# Tuning a minibinder against a DUF6894 protein

The target was a DUF6894 domain-containing protein from Methylorubrum.

Target sequence: MPRYFFDVEDGDRTVDEVGMELEGPRAAAVEAMKTLLEIGRFEVVIKDERRLTGVVRDESGKSVYRTEMAIEADWIINDGQARVPA

Starting binder: HVRSLSLRYRRDDYTITIDLELRPERAGDGERRVIRDATIIIEDDSGNALTFVIRIRFTSPGFVDWRLERDLRLFQEFADGVLEEILRRRQ

Here is the predicted structure of the unmutated complex.
Amino acid sequence: MPRYFFDVEDGDRTVDEVGMELEGPRAAAVEAMKTLLEIGRFEVVIKDERRLTGVVRDESGKSVYRTEMAIEADWIINDGQARVPA
Amino acid sequence: HVRSLSLRYRRDDYTITIDLELRPERAGDGERRVIRDATIIIEDDSGNALTFVIRIRFTSPGFVDWRLERDLRLFQEFADGVLEEILRRRQ
């Protein structure tokens, strides 16, 4: 199966030197989005917003996809109720 | 054309609502782009809510993969993960 590499940037660039064997570019597209969502889920708890960029490369080093994610979190409080503490 | 799907379900005394829109956008130079806009709401029975607004711009050479149900599952996995963390912290 082809191997894809998932680079991530969130201020600092992380180059994927291991990669994943996937059935094709459609599977790589799903994995690219899943990777950014997983990182964003953990990071948005620390800050109310995050911006991440991912690049998928194939075995030849060619970029296949570029993914840009913005995520914001907010607490909506029912009228008259206190916010949940951080 | 905009494509959209909504999902609402209960888990562990929370109600989760996910609204997803997919919008094609021209990127030029033979590239294709899809904007995925998701709103995720995790509400308790008292009406307190944690809301996420997520935009993903996905750019690819030459083709676009627009599977609403598969994309919705990605956001559902995100929401479930957030809920698991909320429950873990309440122990």
């Amino acid at each position: 199966m082809p191997r894809y590499f998932f680079d991530v940037e969130d201020g600092d660039r992380t180059v994927d030197e291991v990669g994943m064997e996937l059935e094709g570019p459609r599977a790589a597209a799903v994995e690219a989005m899943k990777t950014l969502l997983e990182i964003g889920r953990f990071e948005v708890v620390i800050k109310d917003e995050r911006r991440l960029t991912g690049v998928v490369r194939d075995e030849s080093g060619k970029s296949v996809y570029r993914t840009e994610m913005a995520i914001e979190a907010d607490w909506i409080i029912n009228d008259g109720q206190a916010r949940v503490p951080a | 054309h905009v494509r959209s799907l909504s999902l609402r379900y209960r888990r562990d005394d929370y109600t989760i609502t996910i609204d997803l829109e997919l919008r094609p956008e021209r990127a030029g130079d033979g590239e294709r782009r899809v904007i995925r806009d998701a709103t995720i709401i995790i509400e308790d029975d008292s009406g307190n809510a944690l809301t996420f607004v997520i935009r993903i711009r996905f750019t690819s050479p030459g083709f676009v993969d627009w599977r609403l149900e598969r994309d919705l599952r990605l956001f559902q996995e995100f929401a479930d993960g957030v809920l698991e963390e909320i429950l873990r912290r309440r122990q």

All structures and binding effects here are computed predictions that only experiments could confirm.

## 1. S46D

The binder's loop residue Ser46, whose backbone hydrogen-bonded to target Asn78, became aspartate. Predicted binding was essentially unchanged, and the starting design remained the incumbent. The bond survived, plausibly because it did not depend on the side chain.

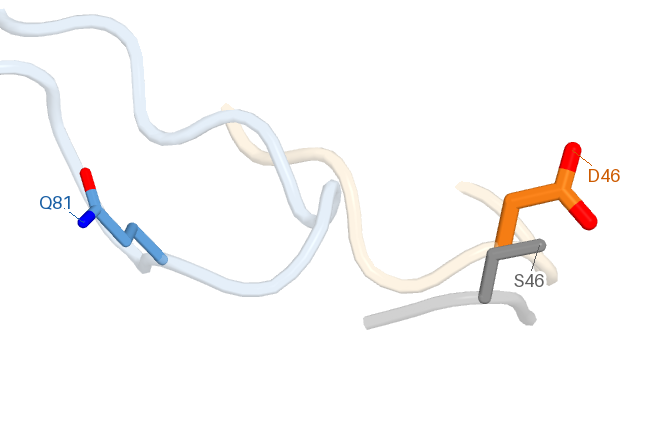
S46D near target Gln81, with the old side chain gray, the new one orange and the target blue. Throughout, dashed lines are the polar contacts of just the one model drawn; the discussion ignores those that don't recur across predictions.

## 2. R57L

Arg57, on the binder's fourth strand, met target Glu68 through backbone pairing, packing and a salt bridge. With leucine there, predicted affinity rose, making this the incumbent. Leu57 kept only the backbone bond, but binder Glu31 gained a salt bridge to target Arg66, and binder Phe58 and Thr59 settled against target Ala32 and Arg66, respectively. The benefit may have come from these neighbors.

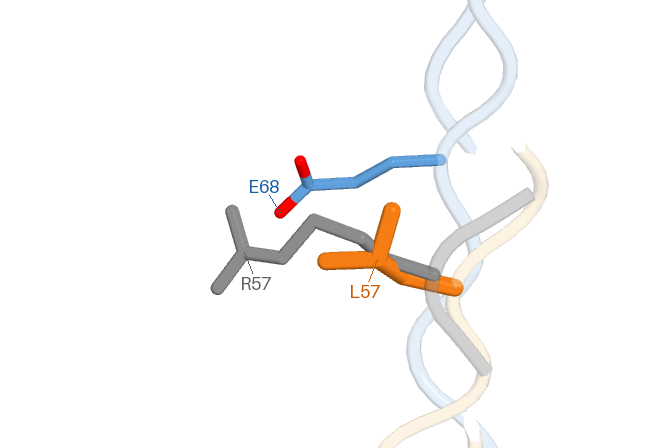
R57L beside target Glu68.

## 3. F58M

Methionine replaced the strand's Phe58, which lay among target Ala29, Ala32, Met33, Tyr65 and Thr67. Predicted affinity held steady, and the mutation was not kept. Met58 reached all of these except Ala32, suggesting that a flexible hydrophobic chain could stand in for the ring.

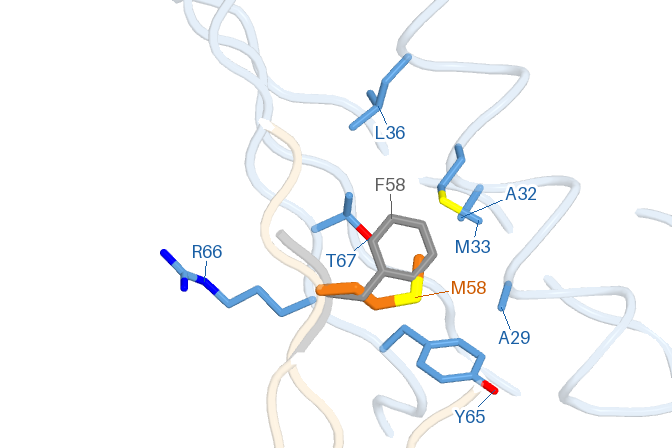
F58M among target Ala29, Ala32, Met33, Tyr65 and Thr67.

## 4. N48D, T51V, F52Q, I56M

Along the same strand, Asn48 and Thr51 hydrogen-bonded to target Asn78 and Asp74. Phe52 touched target Val44, Ile71 and Ala73, while Ile56 touched target Met33, Leu37 and Met69.

Predicted affinity fell sharply. The strand pairing slid by two residues, putting Gln52 against target Trp75 and Met56 against target Leu37 and Ile71. Polar glutamine may have suited the original hydrophobic site poorly, though no mutation was isolated.

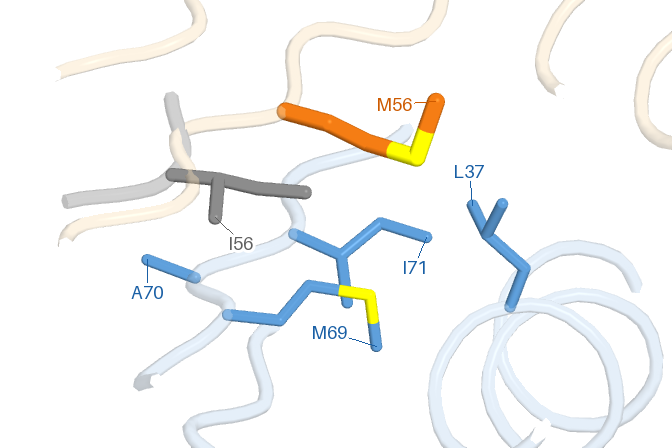
I56M near target Leu37, Met69 and Ile71, with the old binder overlaid on the new pose.

## 5. L50V, F58Y, S60V, V82M

On the strand, Leu50 touched target Trp75, Phe58 filled its hydrophobic site, and Ser60 hydrogen-bonded to the backbone of target Val64. Val82, on the binder's helix, met target Arg41.

This design was expected to be a much weaker binder. Tyr58 hydrogen-bonded to the target backbone at Ala29 and Met33 but lost target Ala32 and Tyr65, while Val60 lacked serine's bond. Those losses may have outweighed Met82's added contact with target Val45.

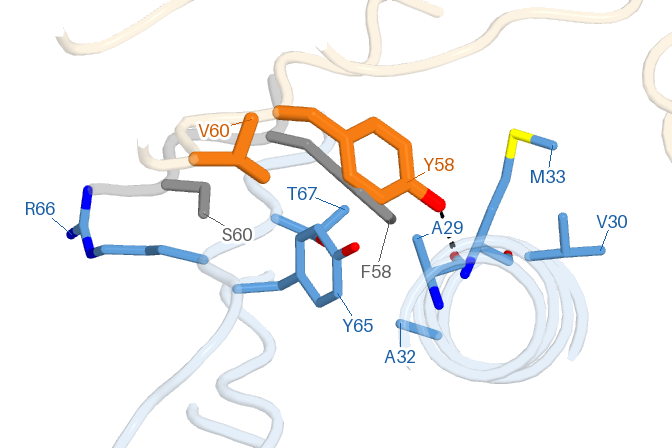
F58Y and S60V with target Ala29, Met33, Tyr65 and Thr67.

## 6. E31I, A49P, L50A, F52L

Binder Glu31, on the third strand, formed the bridge to target Arg66. Ala49 paired with target Ile76, Leu50 leaned on target Trp75, and Phe52 sat by target Val44, Ile71 and Ala73.

Predicted binding was reduced. The bridge vanished and the strand slipped again, bringing Leu52 to target Trp75. Proline lacks a backbone NH and alanine offers little packing surface, so either could have loosened the original pairing.

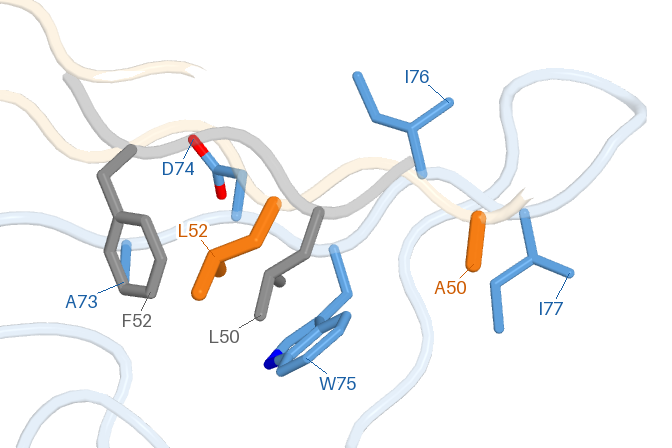
F52L and L50A near target Ala73, Trp75 and Ile76, with the old binder overlaid on the new pose.

## 7. E31D, R67N, F75W, R89I

Besides the bridging Glu31, this design altered binder loop residue Arg67, near the like-charged target Arg26, and two helix residues: Phe75, against target Met33 and Leu37, and Arg89, which grazed target Val45.

Predicted affinity fell. Neither Asp31 nor Asn67 held a steady contact, and Trp75 kept only target Leu37. Aspartate may have been too short for the bridge, though the bulkier tryptophan could also have contributed.

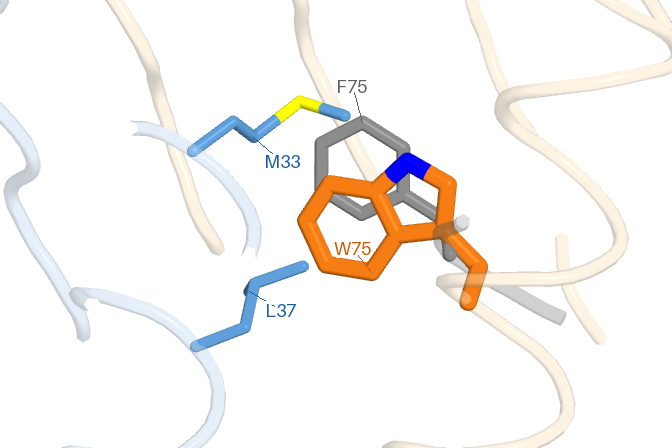
F75W beside target Met33 and Leu37.

## 8. I56L, L57E, S60N, L74D

Binder Ile56 touched target Met33, Leu37 and Met69, while Leu57 and Ser60 bonded to the target backbone at Glu68 and Val64. Helix residue Leu74 rested on target Met33 and Lys34.

Predicted binding was greatly reduced. Leu56 lost target Leu37, Asn60 lost the hydrogen bond, and Glu57 approached the negative charge of target Glu68. Repulsion there, along with a charged Asp74 against hydrophobic target Met33, probably added to the cost.

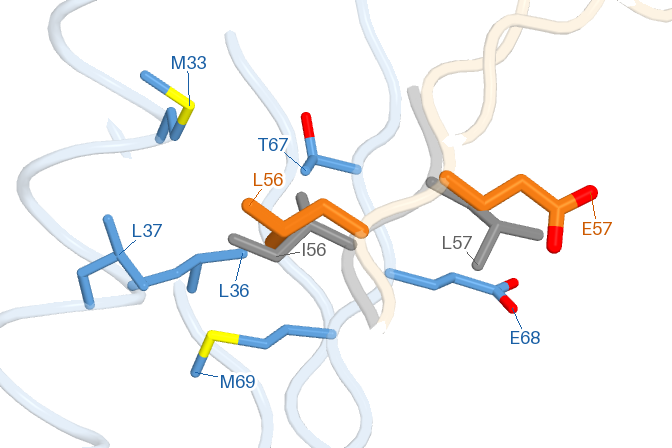
I56L and L57E with target Met33, Leu37, Glu68 and Met69.

## 9. T51V, F52L, V53R, F58M

Binder Thr51 and Val53 paired with the target backbone at Asp74 and Glu72, while Phe52 and Phe58 occupied their hydrophobic sites. Predicted binding was improved, and this design became the incumbent, with R57L carried along.

The pairing held, and Val51 added contact with target Ile76. Leu52 kept target Val44 and Ala73, and Met58 sat as in design 3. The binder's helix residues Val82, Glu85 and Ile86 gained contacts with target Val44, Val45 and Trp75, respectively. A smaller residue 52 may have let the helix settle closer, but the gain cannot be assigned to one mutation.

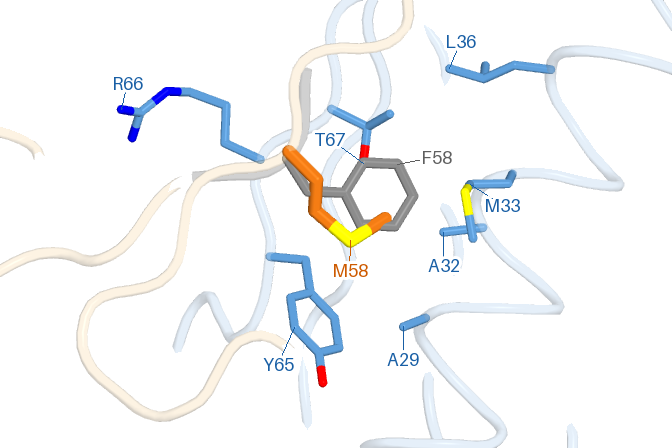
F58M surrounded by target Ala29, Met33, Tyr65 and Thr67.

## 10. D80N

Asp80, on the binder's helix, had no steady contact with the target. Asparagine left predicted affinity about level, and the incumbent stayed. Asn80 made no lasting contact either, so charge here probably mattered little.

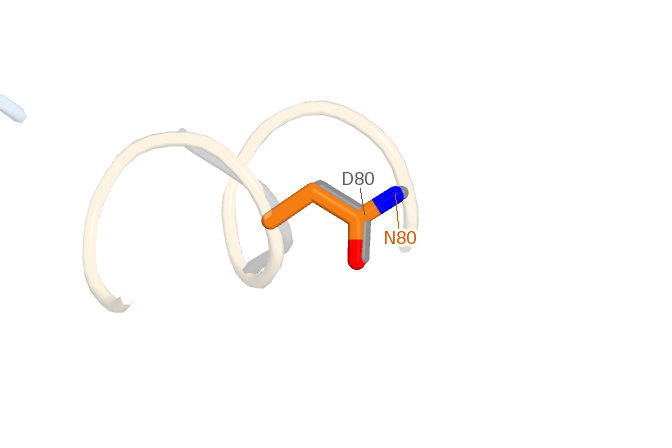
D80N, with no target residue close enough to draw.

## 11. R89L

In the incumbent, Arg89 lay against target Val45 and Ile46. The leucine version was expected to bind about as well and was not adopted. Leu89 kept only target Val45, while binder Glu85 picked up target Phe42, perhaps an even trade.

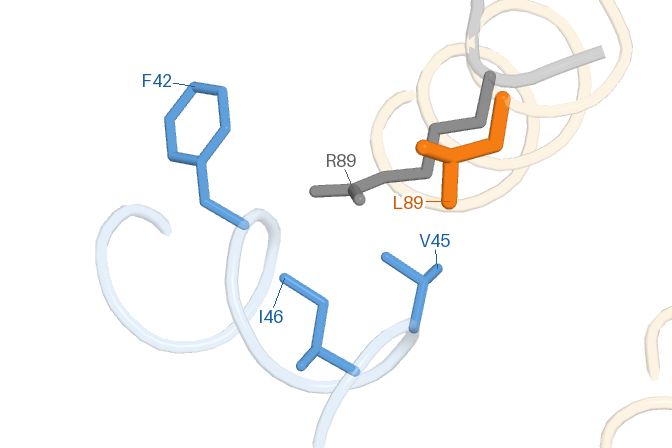
R89L near target Phe42, Val45 and Ile46.

## 12. A49V

Valine replaced the strand's Ala49, the backbone partner of target Ile76. Predicted binding was effectively unchanged, so alanine stayed. Binder Val51 lost its contact with that isoleucine, but Val49 preserved the pairing, which likely mattered more.

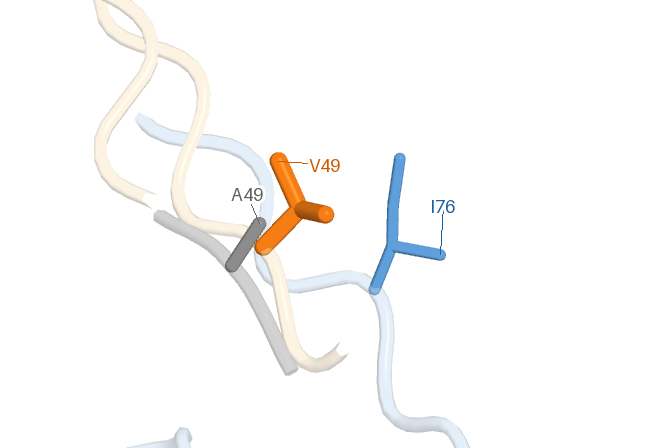
A49V beside target Ile76.

## 13. V51T, L57F, D65H, E77M

Binder Val51 touched target Ile76, and Leu57 paired with target Glu68. Loop residue Asp65 formed a salt bridge with target Arg26, and helix residue Glu77 brushed target Lys34.

Predicted affinity hardly moved, leaving the incumbent in place. Thr51 and Phe57 kept their backbone bonds, and His65 still touched target Arg26. The salt bridge and the packing against target Ile76 disappeared, suggesting that neither was essential.

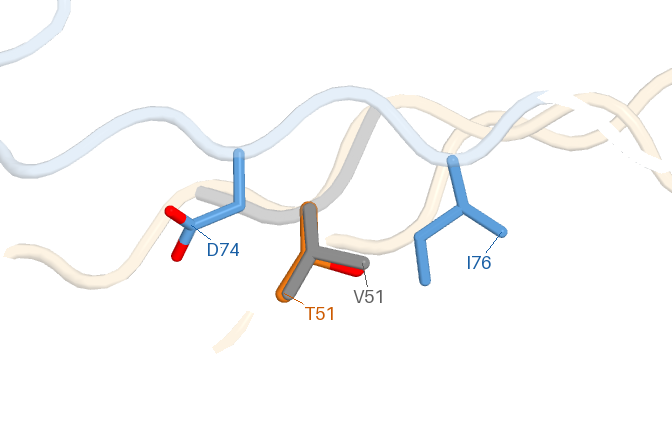
V51T with target Asp74 and Ile76.

## 14. V64P, F78I, G81F, R89E

The binder's loop residue Val64 skimmed target Tyr65. On the helix, Phe78 contacted target Leu37, Arg41 and Ile71, Gly81 grazed that arginine, and Arg89 met target Val45 and Ile46.

The result was expected to be a weaker binder. Ile78 retained only target Leu37, and Glu89 scarcely reached target Val45. Phe81 gained packing against target Arg41 and Phe42, apparently too little to offset the helix's other losses.

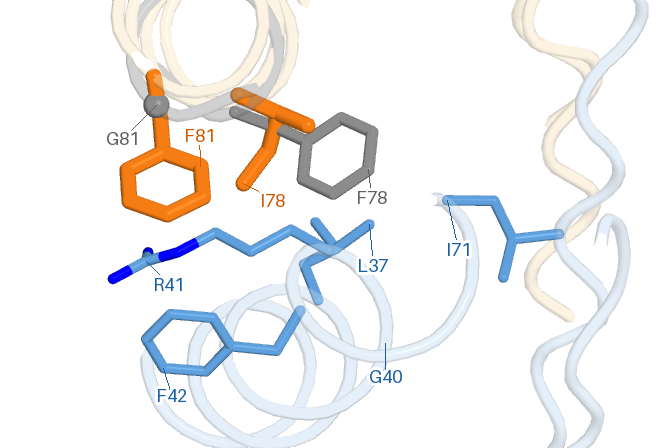
F78I and G81F among target Leu37, Arg41, Phe42 and Ile71.

## 15. E31W, R55E, D65L, R70K

Binder Glu31 and Asp65 formed salt bridges with target Arg66 and Arg26. Arg55 paired with target Ala70, and helix residue Arg70 touched target Val30.

Predicted affinity fell. Glu55 kept the backbone bond, but Lys70 had no steady contact, both bridges were gone, and binder Ser60 lost its hydrogen bond. Shedding these peripheral contacts together may explain the decline.

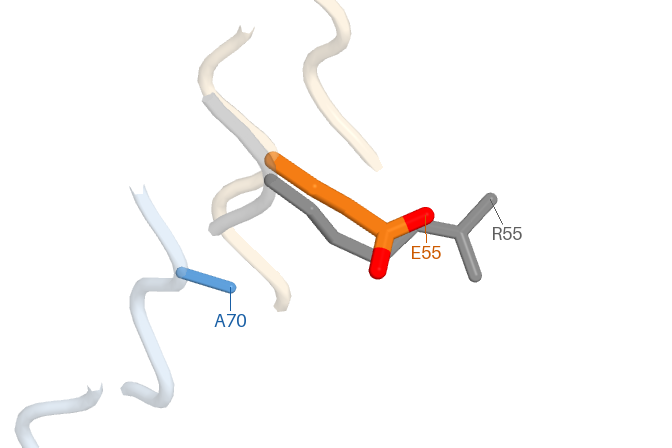
R55E beside target Ala70.

## 16. L57R

Leu57, paired with target Glu68, reverted to arginine. Predicted binding was about the same, and leucine stayed. The salt bridge to target Glu68 returned without evident benefit. Leucine's advantage in design 2 thus seemed to depend on the surrounding sequence, in a way the contacts did not fully explain.

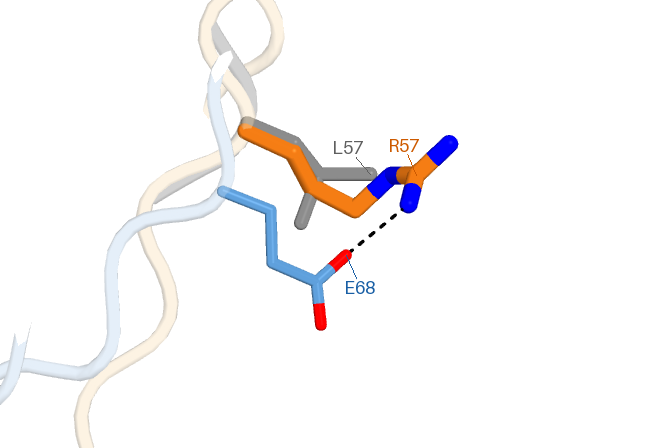
L57R beside target Glu68.

## 17. L50P, V82I, I86S, R89E

Binder Leu50 and Ile86 both touched target Trp75. Val82 met target Arg41 and Val44, and Arg89 met target Val45 and Ile46.

Predicted affinity fell steeply. Pro50 only brushed the tryptophan, Ser86 left it, Ile82 lost target Val44, and Glu89 had no steady contact. The strand again slid by two residues, plausibly because proline disrupted it while the helix's support weakened.

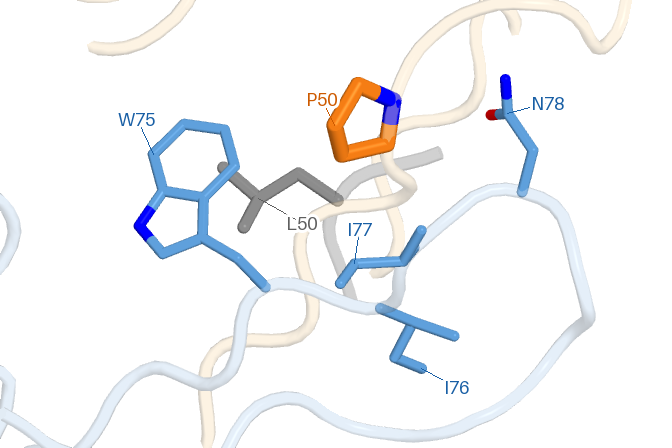
L50P near target Trp75, Ile76, Ile77 and Asn78, with the old binder overlaid on the new pose.

## The resulting binder

Design 9 was the best overall. Carrying T51V, F52L, V53R, R57L and F58M, it had a confidently modelled interface and was expected to be a much stronger binder than the start.

Final sequence: HVRSLSLRYRRDDYTITIDLELRPERAGDGERRVIRDATIIIEDDSGNALVLRIRILMTSPGFVDWRLERDLRLFQEFADGVLEEILRRRQ

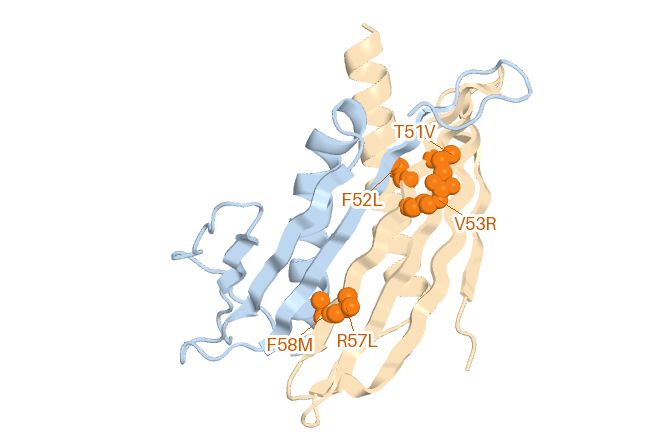
The final complex, with the target pale blue, the binder pale orange and side chains that differ from the start as orange spheres.

## What this target wants

The predictions favor a binder strand, residues 49 to 59, paired with the target backbone from Ile76 back to Arg66. The pairing positions tolerated some variety: alanine or valine at 49, threonine or valine at 51, and leucine, phenylalanine or arginine at 57.

Between them, the predictions favor hydrophobic binder side chains: Leu50 against target Trp75, leucine or phenylalanine at 52, Ile54 and Ile56 against target Met69, and methionine or phenylalanine at 58. The binder's helix extends that surface with Leu74, Phe78, Val82 and Ile86. At the edge, they favor binder Ser60 for its hydrogen bond and Glu31 for its bridge to target Arg66.

The cautions come from combined mutations, so each is tentative. Predicted binding suffered in designs with proline at binder position 49 or 50, added polarity at 52, 58, 74 or 86, a smaller residue at 78, or glutamate at 57 or 89. Every design whose strand slipped out of register was predicted to bind more weakly.